# A nanobody against a Streptomyces HEAT repeat-containing protein

Target sequence, possibly a single domain of the protein: MRRAVLDPDARIRYHARATLYARGHTDLAPRVYRDALAPASVPDATAIGALGGLADPGGACDVPRILDFTAHPKARVRAEAWRALSILDPRELGRRADRLAADPSDKVRRHLPGPRAD

Starting nanobody (VHH): QVQLQESGGGSVQAGGSLRLSCVASGSISYLVVGDWYRQAPGKQRELVAGIARSGSTIYGDFVKGRFTISRDNAKNTVYLQMDSLKPEDTAVYYCAADVYRGGRVTDYYWGHGTQVTVSS

Modelled complex:
Amino acid sequence: MRRAVLDPDARIRYHARATLYARGHTDLAPRVYRDALAPASVPDATAIGALGGLADPGGACDVPRILDFTAHPKARVRAEAWRALSILDPRELGRRADRLAADPSDKVRRHLPGPRAD
Amino acid sequence: QVQLQESGGGSVQAGGSLRLSCVASGSISYLVVGDWYRQAPGKQRELVAGIARSGSTIYGDFVKGRFTISRDNAKNTVYLQMDSLKPEDTAVYYCAADVYRGGRVTDYYWGHGTQVTVSS
């Protein structure tokens, strides 16, 4: 259950969260995501899953940690970080639009303008 | 408030090295992401490198292993070691950083820039 909420596939994460919510565990997912992102070194797949998932239950307190992943060497991780910021604190994304536009990856630059279904 | 101050720029022959420093001062809890950008005359500003508080890094494609970004969290300082410099690296280099100031306040600041000139 906890591993499925961290899955890099958004559809798997969605179903895992929905199962937890149906069972009354509405607080469990944000703790799992924050705990997964806490270590100094986070595996790429875990970062993708946790950043992608955190966008739903997270808040402003998560912004500094999310920003940390916008400098990650893996483009998919950076894309998930920028997407999470766009949902949780769009104003802070706006203040950094030039930085996003300067990202070396087309995947990051193009992926982020549209919201993901989650 | 917060100020970012670049240093270490200057002139060097092709193949040479320079080390840039960016010191953040003011009302700072910690730096989140530190970045180096560059802009040559008539060109768009481009990301050179970025470093997360965790130490994770990103580099622009043109760097090709020649530059190394690093940081000293105790000194609120970000560095750029530039090796194997080429004339096309000639630009003004800017530091930028996400600064956490406490109380859920994170702001993005820019330095004034430092000139790097690489001669043939």

The site was largely helical, with target Pro64, Leu67, Asp68 and Ala71 in one stretch and a basic group, Arg95, Arg96 and Arg99, in another. The binder's CDR2 met Asp68 and Ala71, while aspartates from CDR1 and CDR3 paired with the arginines. Numbering is sequential along each chain, not by an antibody scheme. Nothing here was measured; every structure and outcome is a prediction.

## 1. Ala52Gly/Ser54Arg

In CDR2, Ala52 rested against target Asp68, and Ser54 hydrogen-bonded to the same residue. In silico, the variant's affinity improved over the starting design, and both replacements were carried forward.

Arg54 formed a salt bridge with target Asp68, lay against Ala40 and Phe69, and hydrogen-bonded to the Leu37 backbone. Gly52 made little contact. The arginine's charge and reach probably helped, although the two replacements were not tested separately.

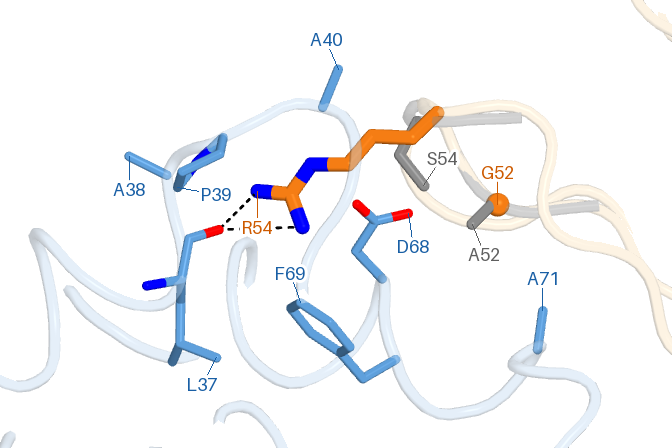
Ala52Gly/Ser54Arg near target Leu37, Ala40, Asp68 and Phe69, with old side chains gray, new ones orange and target residues blue. The close-ups each come from a single predicted structure, whose polar contacts are dashed; a bond that most other predictions lack is treated as absent in the text.

## 2. Asp35Glu/Tyr100Phe

Asp35 in CDR1 paired with target Arg99, and Tyr100 in CDR3 leaned on target Pro64. When the replacements were modeled, the complex's stability was essentially unaffected, and neither was kept.

Glu35 retained the salt bridge and Phe100 the proline contact, suggesting that neither the acid's length nor the ring's hydroxyl mattered much.

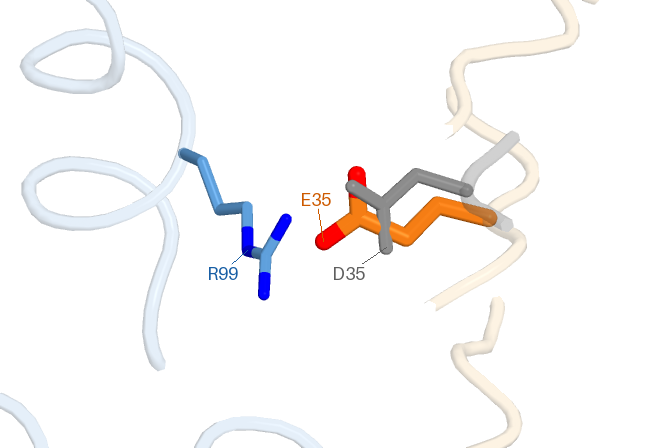
Asp35Glu beside target Arg99.

## 3. Asp98Gly/Asp107Asn

In CDR3, Asp98 formed salt bridges with target Arg96 and Arg99 and touched Leu67. Binder Asp107 paired with target Arg95 but sat near the like-charged Glu92. On introducing these replacements, we saw far looser predicted binding.

No reliable binding pose emerged. Removing acids that faced a basic surface was the likely cause, though the loss could not be assigned to either one.

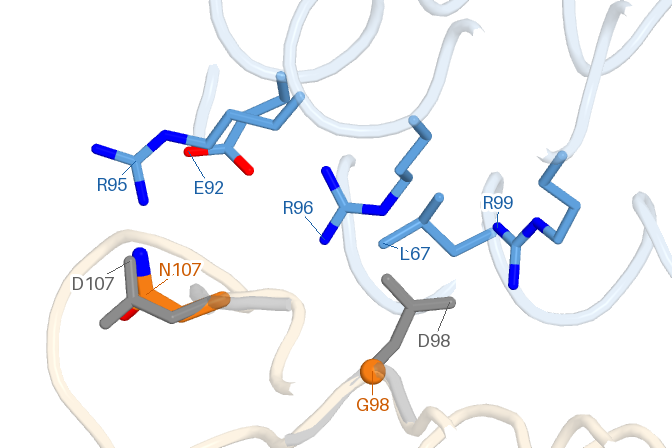
Asp98Gly/Asp107Asn laid onto the earlier pose, with target Glu92, Arg95, Arg96 and Arg99.

## 4. Asp98Asn/Tyr108Trp

Binder Asp98 and Tyr108 both lay against target Arg96, the aspartate also pairing with its charge. Predicted binding showed a large loss relative to the best design so far.

Again the binder could not be placed with confidence. Asparagine keeps aspartate's shape without its charge, which pointed to a need for the acid, but the bulky tryptophan may also have hurt.

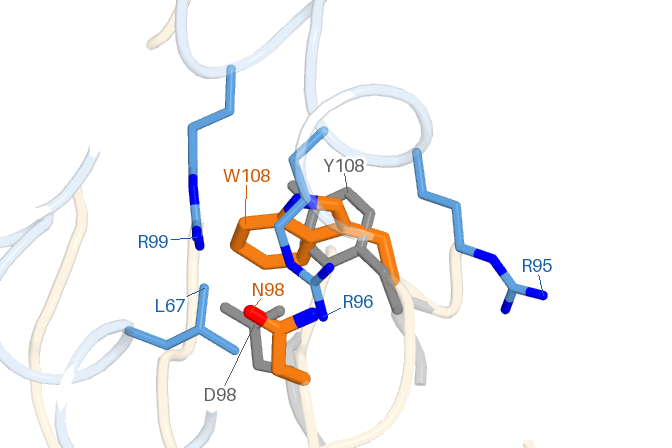
Asp98Asn/Tyr108Trp laid onto the earlier pose, with target Leu67, Arg96 and Arg99.

## 5. Gly52Phe/Tyr108Leu

Binder Gly52 only grazed target Asp68 and Ala71, while binder Tyr108 contacted target Arg96. Predicted binding by this variant trailed far behind that of the best design so far.

There was no trustworthy pose to interpret. Phenylalanine may have crowded CDR2, or CDR3 may have needed its tyrosine.

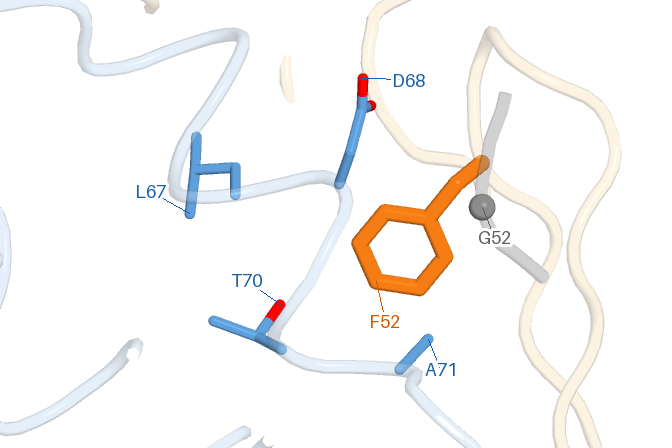
Gly52Phe near target Leu67, Asp68, Thr70 and Ala71.

## 6. Arg53Ser/Asp107Pro

Binder Arg53 hydrogen-bonded through its backbone to target Asp68, and binder Asp107 paired with target Arg95. Computed affinity declined sharply relative to the best design so far.

Ser53 added a hydrogen bond to Asp68, but Pro107 lost the salt bridge, and binder Arg54 came close to target Arg65. That repulsion, the lost charges or proline's rigid backbone could each have contributed.

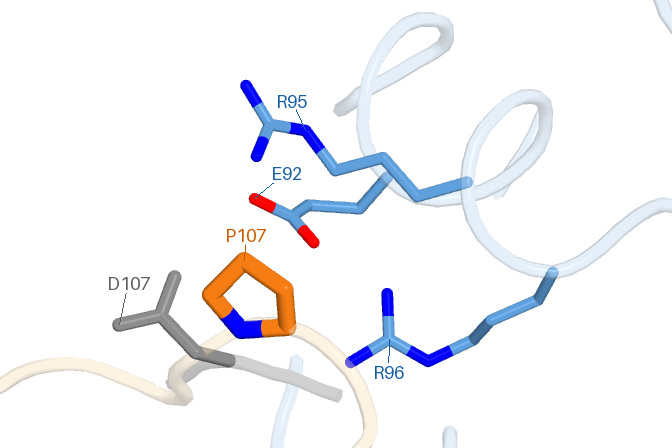
Asp107Pro near target Glu92, Arg95 and Arg96.

## 7. Thr57Ala

Thr57 in CDR2 made only glancing contact with target Ala71, His72 and Pro73. When Thr57Ala was modeled, the complex was stabilized, and the replacement joined Ala52Gly/Ser54Arg.

Ala57 formed a backbone-to-backbone hydrogen bond with Ala71. Trimming the branched side chain probably let the two main chains approach.

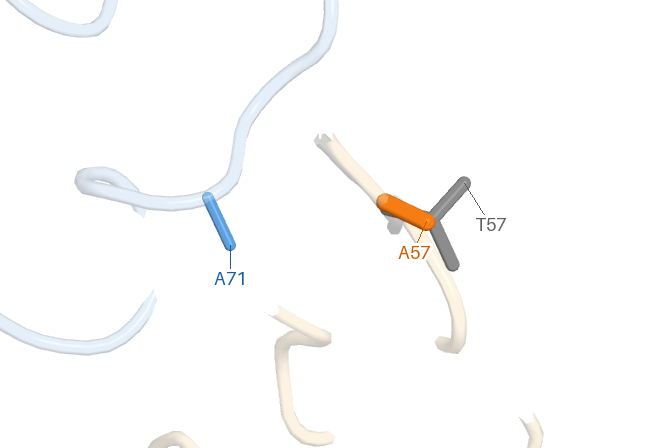
Thr57Ala beside target Ala71.

## 8. Ile58Asn

Ile58 in CDR2 sat against target Ala71 and Arg78. With asparagine there, we saw looser predicted binding.

Asn58 kept both contacts and gained a main-chain hydrogen bond with Ala71, so the contacts alone did not explain the loss. Burying a polar amide in place of a hydrocarbon may have been costly.

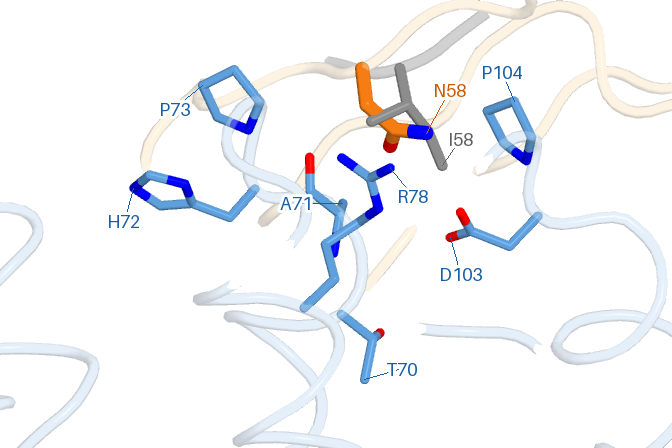
Ile58Asn near target Ala71, Arg78 and Pro104.

## 9. Arg53Ser

Binder Arg53, whose backbone bonded to target Asp68, was now replaced alone. The result for predicted binding was a large loss relative to the best design so far.

Ser53 kept that bond and added another through its hydroxyl, but binder Arg54 again approached target Arg65. Arg53 may have supplied useful positive charge near Asp68 or helped position the loop.

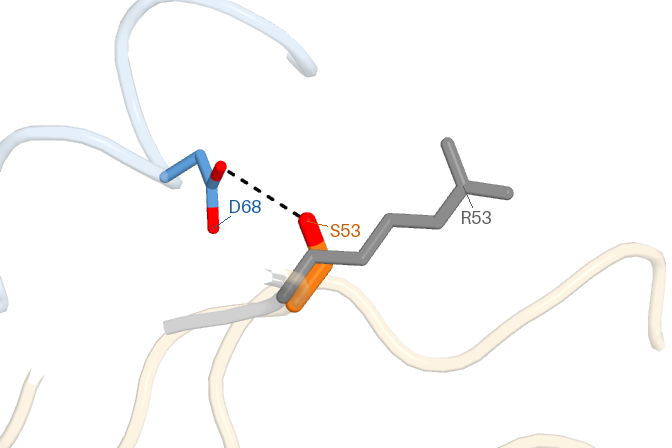
Arg53Ser beside target Asp68.

## 10. Gly52Ser/Arg53Ser

Binder Gly52 lightly brushed target Asp68 and Ala71, next to the backbone bond from binder Arg53 to Asp68. Modeled binding trailed that of the best design so far, though by less than with Arg53Ser alone.

Ser52 settled against Asp68, and Ser53 hydrogen-bonded to it. The added packing may have partly offset the missing arginine.

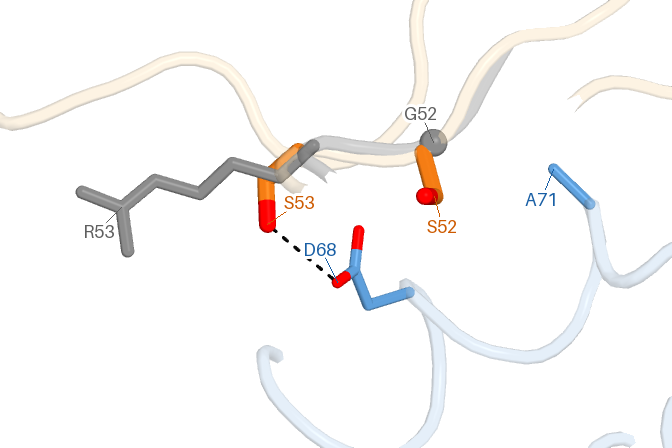
Gly52Ser/Arg53Ser near target Asp68 and Ala71.

## 11. Ser56Leu/Asp107Asn

Ser56 in CDR2 scarcely reached target Ala71, His72 and Pro73, and binder Asp107 by now only skimmed target Arg95 and Arg96. In silico, affinity improved over the best design so far, and both replacements were kept.

Leu56 packed against His72 and Pro73, while Asn107 stayed peripheral. The new nonpolar contact was the likelier source of the gain, though it was not isolated. Tolerance of Asn107 here also cast suspicion on Asp98Gly in design 3.

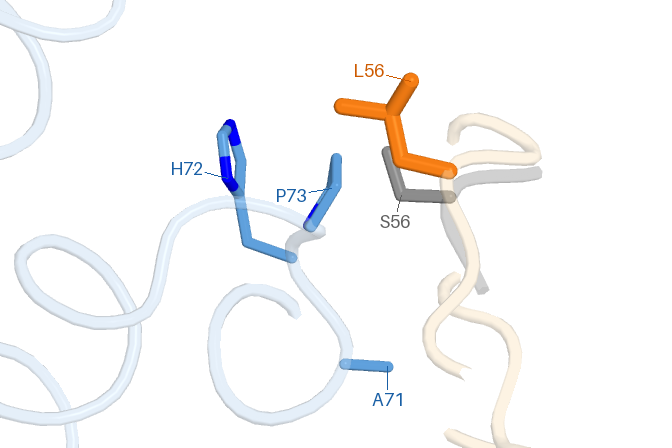
Ser56Leu near target Ala71, His72 and Pro73.

## 12. Thr106Ile

The backbone of CDR3 Thr106 hydrogen-bonded to target Arg96. When Thr106Ile was modeled, the complex was about as stable as before, so threonine stayed.

Ile106 instead lay against target Pro64 and Leu67, apparently exchanging a polar contact for nonpolar packing of similar worth.

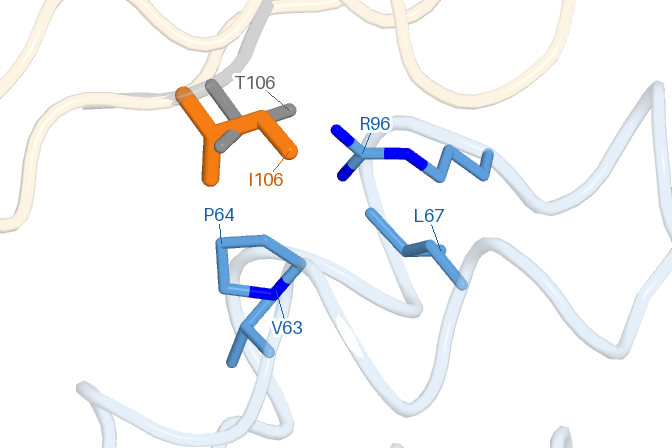
Thr106Ile near target Pro64, Leu67 and Arg96.

## 13. Gly52Ser

Binder Gly52 still had only faint contact with target Asp68 and Ala71. Introducing serine alone, we saw steady predicted binding, and glycine was retained.

Ser52 rested on Asp68, but binder Arg53 and Arg54 lost their packing against target Asp68 and Ala40, respectively. These changes may have canceled out.

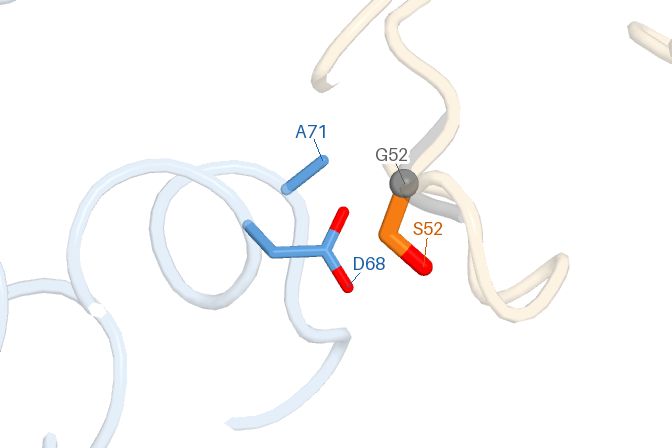
Gly52Ser near target Asp68 and Ala71.

## 14. Arg53Asn/Ile58Tyr

Binder Arg53 now lay against target Asp68 as well as bonding to it, and binder Ile58 touched target Ala71 and Arg78. Predicted binding showed a loss relative to the best design so far.

Asn53 kept only the backbone bond. Tyr58 also reached target Pro104, while binder Leu56 left target His72. Losing Arg53 fitted the earlier declines, but the larger ring may have shared the blame.

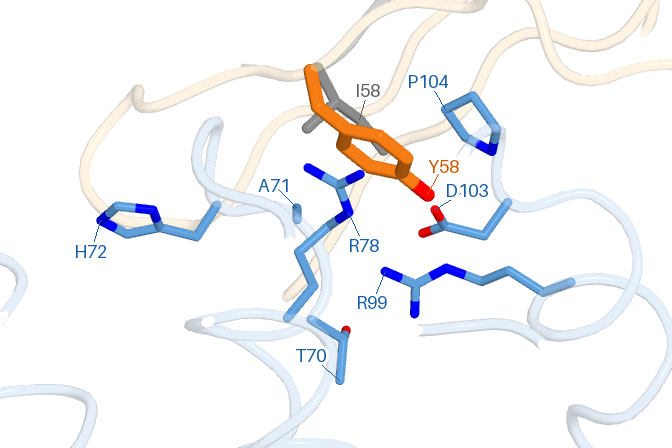
Ile58Tyr near target Ala71, His72, Arg78 and Pro104.

## 15. Val33Pro

Val33 in CDR1 nestled against target Asp68 and Ala71. Predicted binding by the proline variant fell far short of the best design so far.

Pro33 held no consistent target contact, although binder Val105 gained contacts with target Val63, Pro64 and Leu67. Proline lacks a backbone NH and restricts the chain, so it may have distorted CDR1.

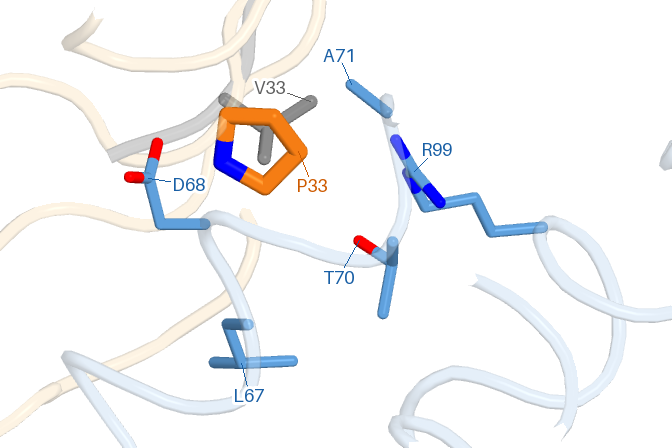
Val33Pro near target Leu67, Asp68 and Ala71.

## 16. Val33Ala

The same valine, against target Asp68 and Ala71, was shortened to alanine. Computed affinity was on par with the best design so far, and valine remained.

Ala33 only just reached target Leu67 and Thr70, while CDR3 gained contacts with target Ala60, Val63 and Arg96. Since valine's packing appeared expendable, proline's penalty more likely arose from its backbone.

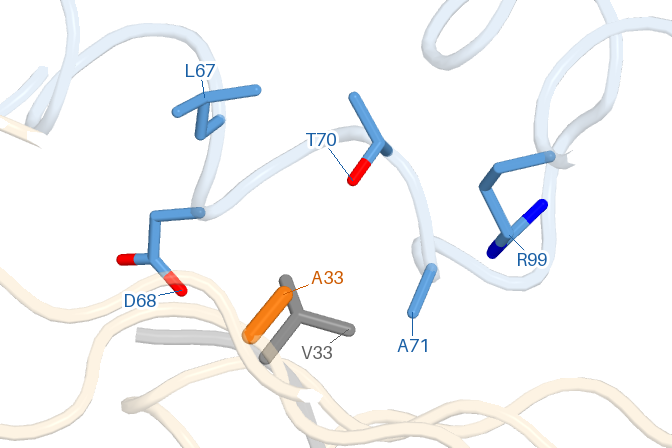
Val33Ala near target Leu67, Asp68, Thr70 and Ala71.

## The final design and what the target favors

Design 11 was the overall best, carrying Ala52Gly/Ser54Arg/Ser56Leu/Thr57Ala/Asp107Asn. It was predicted to bind far better than the start, with a confidently modeled interface.

Final sequence: QVQLQESGGGSVQAGGSLRLSCVASGSISYLVVGDWYRQAPGKQRELVAGIGRRGLAIYGDFVKGRFTISRDNAKNTVYLQMDSLKPEDTAVYYCAADVYRGGRVTNYYWGHGTQVTVSS

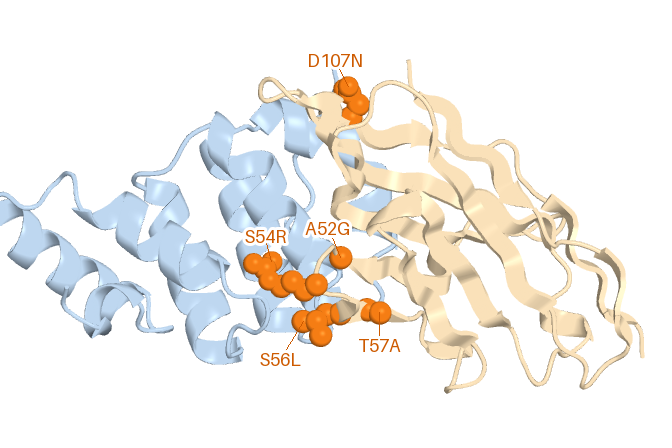
The final complex, with the target pale blue, the binder pale orange and side chains that differ from the start as orange spheres.

The predictions favored a basic CDR2 around target Asp68, with binder Arg53 retained and Arg54 forming a salt bridge while reaching the backbone of target Leu37 and Pro39. Further along the binder, they favored leucine at 56 against target His72 and Pro73, a small alanine at 57, and nonpolar isoleucine at 58 against target Ala71 and Arg78. Facing the basic patch, they favored acids: aspartate or glutamate at binder position 35 for target Arg99, and aspartate at 98 for target Arg96.

The modeled binder tolerated alanine at 33, serine at 52, phenylalanine at 100 and isoleucine at 106. The predictions argued against proline at 33, serine at 53 and asparagine at 58. Removing Asp98, replacing Tyr108, or placing a bulky ring at 52 or proline at 107 also looked unfavorable, although each was seen only alongside another replacement.